# Designing a minibinder against the Staphylococcus ascorbate-specific PTS system EIIA component

The surface that the binder covered on the Staphylococcus ascorbate-specific PTS system EIIA component was a patch of aliphatic and histidine side chains, bordered by helices and loops carrying polar and aromatic groups. All structures and changes in binding described here were computed, not measured.

Target sequence: MSLDILSTTRIIVKEQVNDWTEAITIASQPLLQEQIIEQGYVQAMIDSVNELGPYIVIAPEIAIAHARPNNDVHQVGLSLLKLNQHVAFCDEDHYASLIFVLSAIDNHSHLSVLQNLATVLGDNQTVQQLLTATNAQDIKNILKEHD

Starting binder sequence: EEEEEEEEEKEEMNEILKAFLPLILIFLIYLQFGGPISEKEFLKVYSKLVKLKKAFKKKMKKNNNKDFKKIHYFMSKNLKILVKVYKKQKKKQ

A model of the two together, with the target as the first chain:
Amino acid sequence: MSLDILSTTRIIVKEQVNDWTEAITIASQPLLQEQIIEQGYVQAMIDSVNELGPYIVIAPEIAIAHARPNNDVHQVGLSLLKLNQHVAFCDEDHYASLIFVLSAIDNHSHLSVLQNLATVLGDNQTVQQLLTATNAQDIKNILKEHD
Amino acid sequence: EEEEEEEEEKEEMNEILKAFLPLILIFLIYLQFGGPISEKEFLKVYSKLVKLKKAFKKKMKKNNNKDFKKIHYFMSKNLKILVKVYKKQKKKQ
Repeated sequence: MSLDILSTTRIIVKEQVNDWTEAITIASQPLLQEQIIEQGYVQAMIDSVNELGPYIVIAPEIAIAHARPNNDVHQVGLSLLKLNQHVAFCDEDHYASLIFVLSAIDNHSHLSVLQNLATVLGDNQTVQQLLTATNAQDIKNILKEHD
Repeated sequence: EEEEEEEEEKEEMNEILKAFLPLILIFLIYLQFGGPISEKEFLKVYSKLVKLKKAFKKKMKKNNNKDFKKIHYFMSKNLKILVKVYKKQKKKQ
């Protein structure tokens, strides 16, 4: 049950977004609503991409937005925005339909969540299933079967 | 025969990705969050990641598939970012 932290209320499915900053903002909404993070952490993730480029796009279709812990992150959290039409991150070579937001309070408390997430994302069949999913419950079921 | 060999090649490349992606992702984020690491430990993990990328490239050359070229590009890009993050962390120490 390694990705139980990613509940259906933390999964958003949308057709598309206007740009990558909107993608990060929308993906963050469940964690904002639960007060796991505040706007300063969302801005820190955006600033990190502006500073370092689209490094959060780790593979075709997959981005993991994250930033160094600051005063606006209060818990380890994980959320997902799934898009039916991918969004570009700064250029056409970096794009994602699966945009995860990962929050952490220090350099180690999120490691189990990240390890489990990385294992799931390393399975191409699972990634393909996620890319074709149409709702939050389907995504949760796909992730649960992989566990 | 030829179709069966292509499918087996894809499966082997997927196994390389299953080793590469979790390792580089966990390591990269650990470093970006300020996790401590010695140069010796960094080079050990880095060399393992390089070996996995080289193995992927070798099999990719046997399979003329554009998707595998994109994946190899991201493997190379992630390794460059890993070095950049490591060097930035060492500068602050």

The 93-residue binder lay on this surface with helices 1 and 3. Each step was made on the best design so far and compared with it.

1. F33Y/F74N changed two binder phenylalanines: F33 in helix 1 sat among target A67, R68, P69, A104, N107 and H110, and F74 in helix 3 covered target V57 to P60 and H94. Computed binding went down, and the pair was dropped. The binder could not be placed reliably. Added polarity at either packing site may have been responsible.

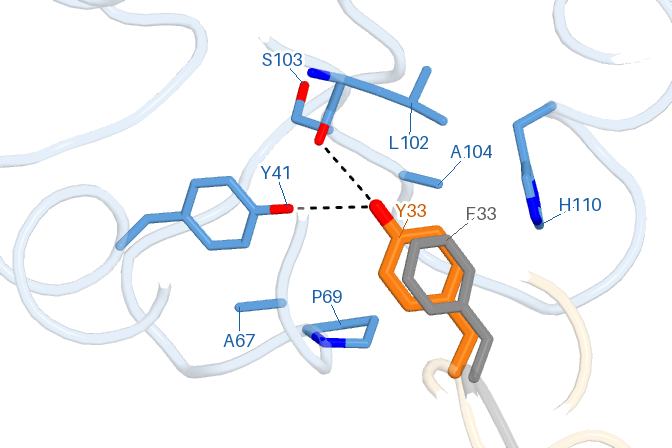
F33Y near target P69, A104 and H110, with the old side chain gray, the new one orange and target residues blue. Throughout, dashed lines are the polar contacts of just the one model drawn; the description keeps to bonds found in a majority of the models.

2. F33H/N78F/K88H altered the same F33 site and two polar links from helix 3: N78's hydrogen bond to the target I58 backbone and K88's salt bridge with target E51. The set was predicted to weaken binding and was discarded. With no dependable pose, the cost could not be divided among the three.

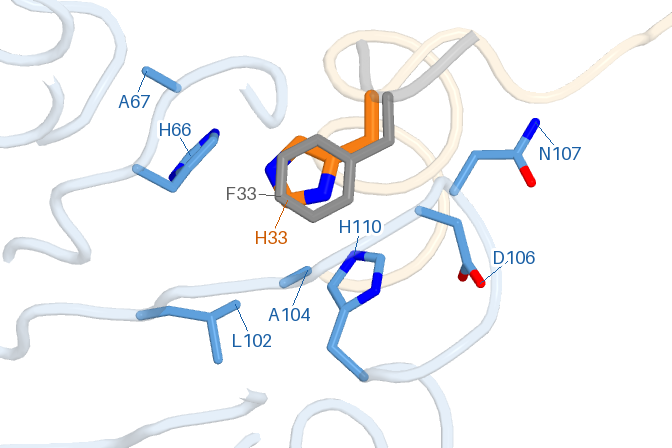
F33H beside target A67, A104, N107 and H110.

3. K18N/Q32Y lay in helix 1, where K18 rested against target G122 and D123, and Q32 touched target Y55 while hydrogen-bonding to target H66 and, through backbone, R68. Computed binding fell sharply, so neither was kept. The pose was uncertain, but tyrosine may have been too bulky for the space beside target H66.

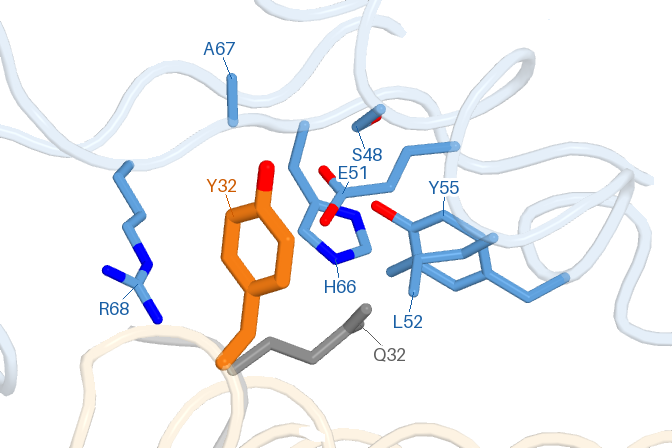
Q32Y among target Y55, H66 and R68.

4. P36H/I81S replaced a loop proline that grazed target N107 and a helix 3 isoleucine lying against target Y55. Predicted binding was essentially unchanged, and the starting design stayed. H36 found no stable partner and S81 only brushed target Y55, suggesting that neither original contact contributed much.

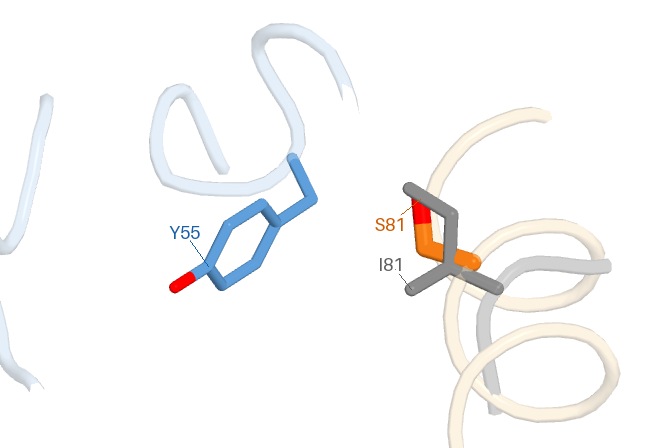
I81S next to target Y55.

5. I29F/Q32T changed I29, which met target H66, H110 and L114 from helix 1, and the glutamine bonded to target H66. The modelled interface improved greatly, and both substitutions were carried forward. F29 kept those partners and also reached target I64 and L102. T32 retained the H66 hydrogen bond and touched target L52 and Y55, while binder N14 gained a hydrogen bond to target D123. The ring probably filled the hydrophobic patch better, perhaps helped by a smaller neighbour, though neither substitution was tested alone.

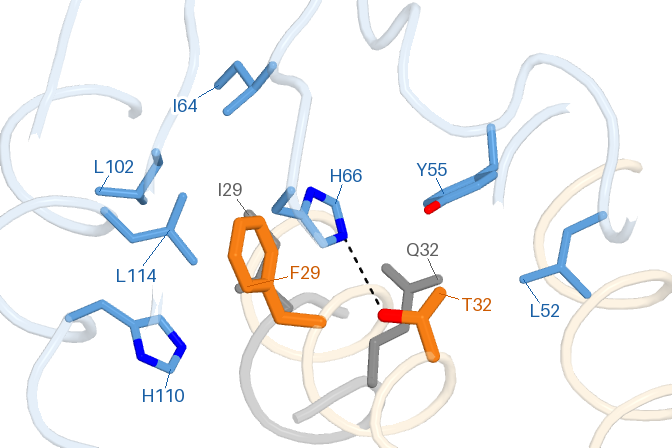
I29F/Q32T with target Y55, I64, H66, L102 and L114.

6. I71V/F74Y involved two helix 3 residues on target P60, with F74 also touching target V57, A59, H94 and Y95. The pair was predicted to weaken binding markedly and was rejected. Y74 hydrogen-bonded to the target D93 backbone, but V71 lost hold of target P60, and binder N14 lost target D123 and N124. Those losses may have outweighed the new bond.

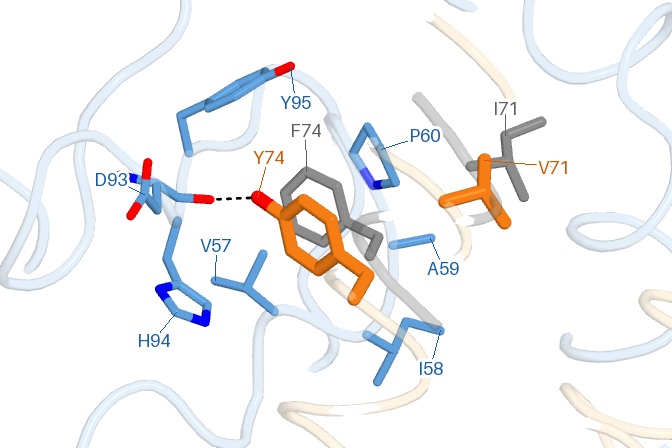
I71V/F74Y around target P60, D93 and H94.

7. F29L/F33Y exchanged the ring reaching target I64 and L102 and the ring beside target P69 and A104. The modelled interface deteriorated severely, and both phenylalanines stayed. No trustworthy pose emerged. Leucine may have underfilled its site, or the tyrosine hydroxyl, also present in step 1, may have fitted poorly.

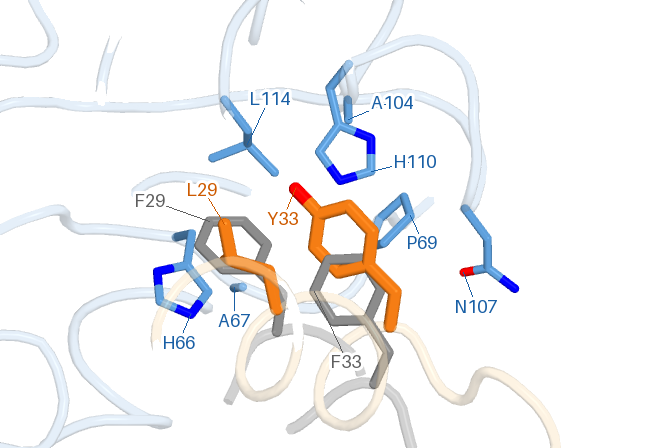
F29L/F33Y near target H66, A104, H110 and L114.

8. E7K/Q89R added positive charge at the periphery, where E7 in helix 1 skimmed target Q125 and Q89 in helix 3 skimmed target L52. Computed binding went down, and the pair was set aside. Neither new side chain held a contact, and binder N14 again lost target D123 and N124. The local contacts did not explain why.

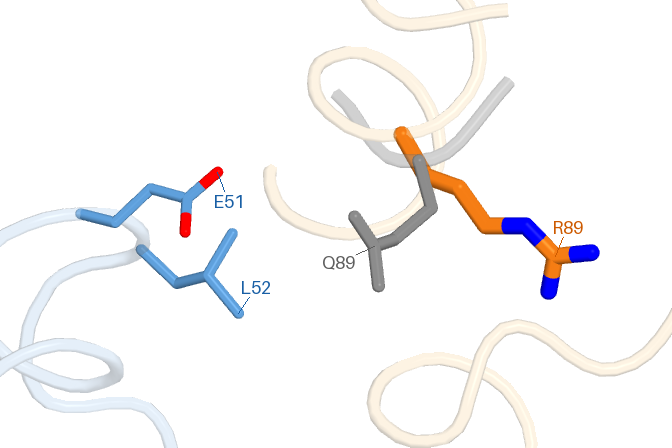
Q89R near target E51 and L52.

9. F33L/K77E replaced the ring against target A67 to P69, A104 and H110, and reversed the charge of a helix 3 lysine then salt-bridged to target D93. This step was predicted to strengthen binding and became the best design so far. L33 touched only target R68 and A104, and E77 scarcely reached target H94. However, binder L21, I26 and T32 gained contacts with target L121, Q115 and R68, respectively, so a smaller nonpolar residue may have let helix 1 settle better.

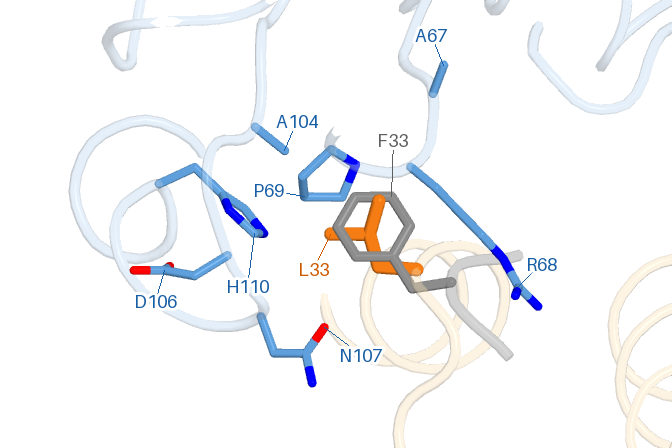
F33L beside target R68, P69 and A104.

10. K70Q/N78Y changed two hydrogen-bonding residues of helix 3, partnered with target Y95 and the I58 backbone, respectively. Computed binding dropped steeply, and the pair was abandoned. Q70 bonded instead to the backbone of target D93, and Y78 to that of target Y55. Binder L25 lost target I58 and I64, and binder I26 lost target L114, suggesting that the bulky tyrosine disturbed the central packing.

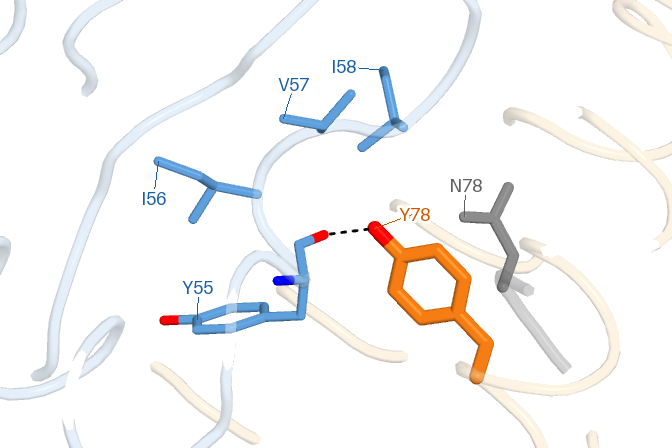
N78Y alongside target Y55 to I58.

11. L79I/K84M altered two more helix 3 positions: L79 had no lasting target contact, and K84 touched target L52 and bonded to its backbone. Modelled binding held level, and neither was adopted. I79 remained out of contact, while M84 still lay against target L52, so the hydrogen bond seemed dispensable.

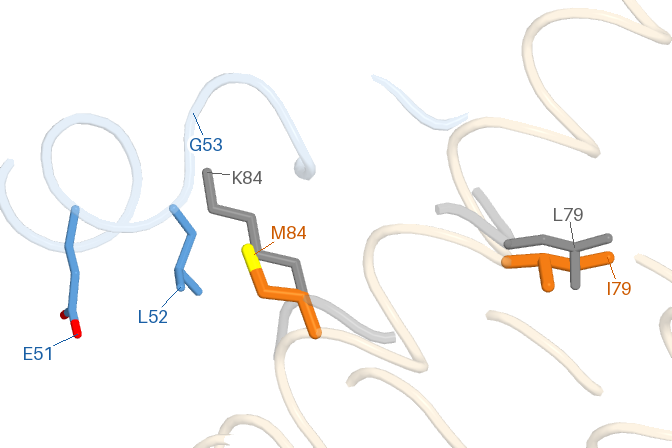
L79I/K84M with target E51, L52 and G53.

12. Y73E/K88R replaced a helix 3 tyrosine resting on target D93 and a lysine that touched target L52 and engaged both the charge and backbone of target E51. The modelled interface deteriorated substantially, and the pair was not retained. R88 preserved the salt bridge but not the backbone bond, and E73 made no stable contact. Swapping a ring for a carboxylate near acidic target D93 was a plausible cause.

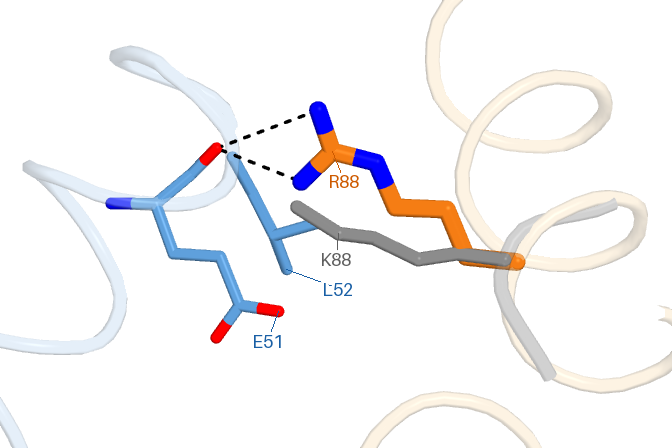
K88R facing target E51 and L52.

13. Y73W/F74Y/V85L enlarged three helix 3 residues: Y73 on target D93, F74 on target V57 to P60 and H94, and V85 on target L52. Computed binding went up, and all three were kept. W73 spanned target D93 and H94, Y74 bonded to the D93 backbone, and L85 stayed on L52. Since F74Y also appeared in step 6, the different outcome probably reflected its neighbours, here a larger ring at 73 and an intact I71.

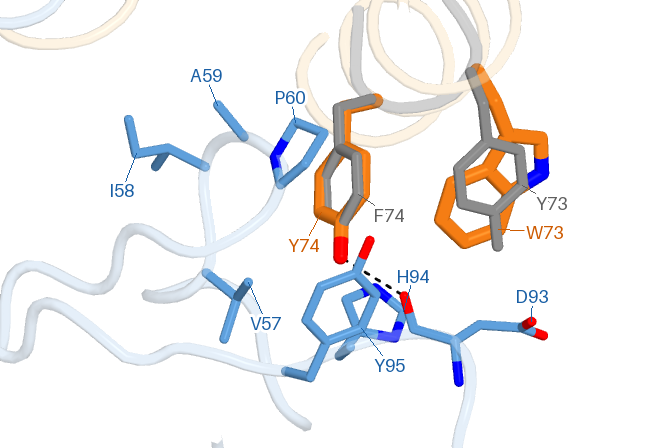
Y73W/F74Y against target V57 to P60, D93 and H94.

14. I26K/G35E put charges in place of a helix 1 isoleucine on target L114 and a loop glycine just reaching target N107. The modelled interface improved, making this the best design so far. K26 only grazed target L111, L114 and Q115, whereas E35 hydrogen-bonded to target N107 and touched H108. Binder Y30 also gained target L111. These additions probably more than repaid the looser packing at 26.

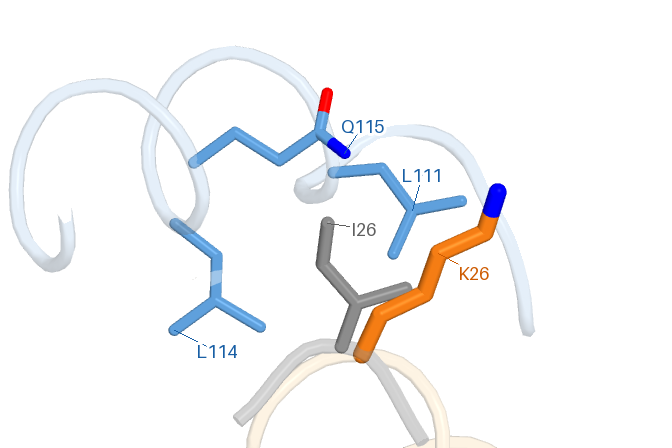
I26K near target L111, L114 and Q115.

15. L17N/L31I changed two helix 1 leucines, the first against target G122 and the second without a steady partner. Computed binding stayed about the same, and the leucines remained. N17 added a hydrogen bond to the target G122 backbone, and I31 brushed target R68. The bond may merely have offset the cost of taking an amide out of water.

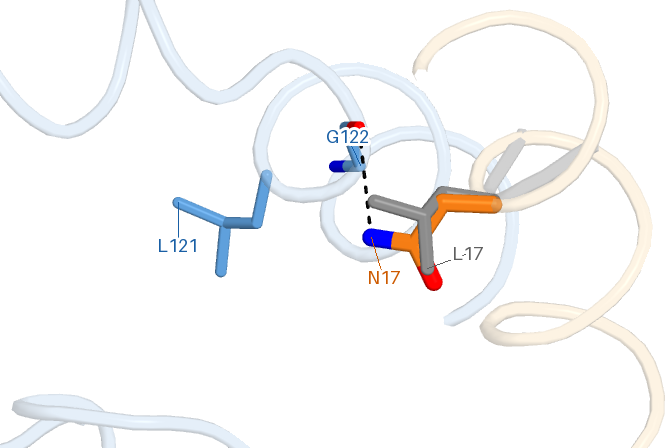
L17N beside target L121 and G122.

16. N14R/I81E replaced the helix 1 asparagine bonded to target D123 and the N124 backbone, along with the isoleucine on target Y55. Binding was predicted to weaken, so both were dropped. E81 still touched target Y55, but R14 gave up the hydrogen bonds and lay against target Q125. Position 81 had tolerated serine, which pointed to arginine being too long, though a cost from the new negative charge remained possible.

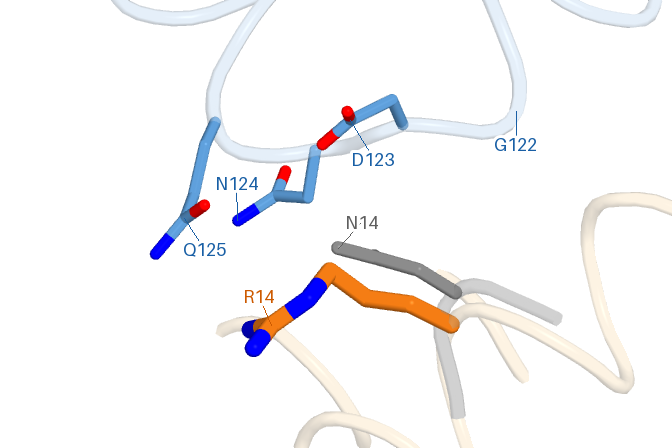
N14R near target D123, N124 and Q125.

17. K26A/F68Y altered two light contacts, K26 with target L111, L114 and Q115, and F68 in helix 3 with target N124. Computed binding went down heavily, and the pair was discarded. A26 just reached target L114, Y68 had no stable partner, and binder N14 lost its hydrogen bonds. That indirect loss may have mattered, as the local changes seemed too small to explain the result.

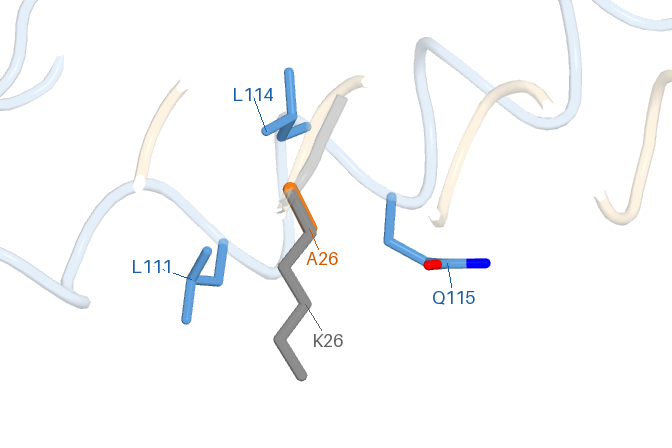
K26A opposite target L111, L114 and Q115.

The best design overall came from step 14 and carried I26K/I29F/Q32T/F33L/G35E/Y73W/F74Y/K77E/V85L. It was predicted to bind far better than the start, with a confidently modelled interface.

Final binder sequence: EEEEEEEEEKEEMNEILKAFLPLILKFLFYLTLGEPISEKEFLKVYSKLVKLKKAFKKKMKKNNNKDFKKIHWYMSENLKILVKLYKKQKKKQ

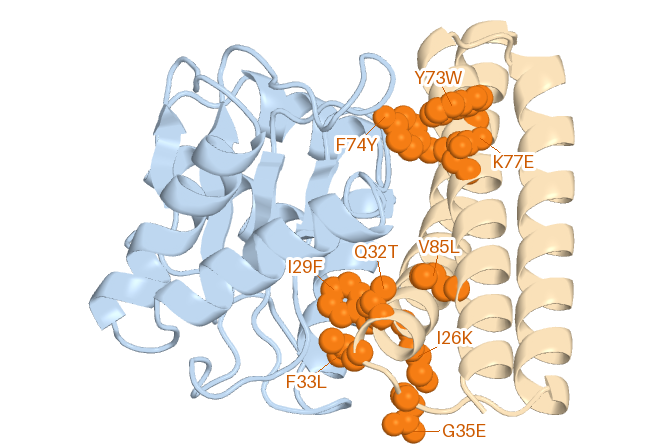
The final complex, with the target pale blue, the binder pale orange and side chains that differ from the start as orange spheres.

For this target, the predictions favored a hydrophobic centre on binder helix 1, with L25 and an aromatic F29 covering target I64 and L114. Beside it they favored a small hydrogen-bonding T32 at target H66 and a nonpolar L33, flanked by N14 bonding to target D123 and E35 to target N107. On helix 3 they favored I71 on target P60, large aromatics at 73 and 74 against the target loops, and a compact N78 bonded to the target I58 backbone. Binder positions 17, 31, 36, 79 and 84 appeared tolerant.

Because substitutions always came in groups, these preferences remained inferences. On that basis, the predictions argued against bulky rings at binder positions 32 and 78, polar rings at 33, an acid at 73, trimming residues 26, 29 or 71, and changes that cost N14 its hydrogen bond to target D123.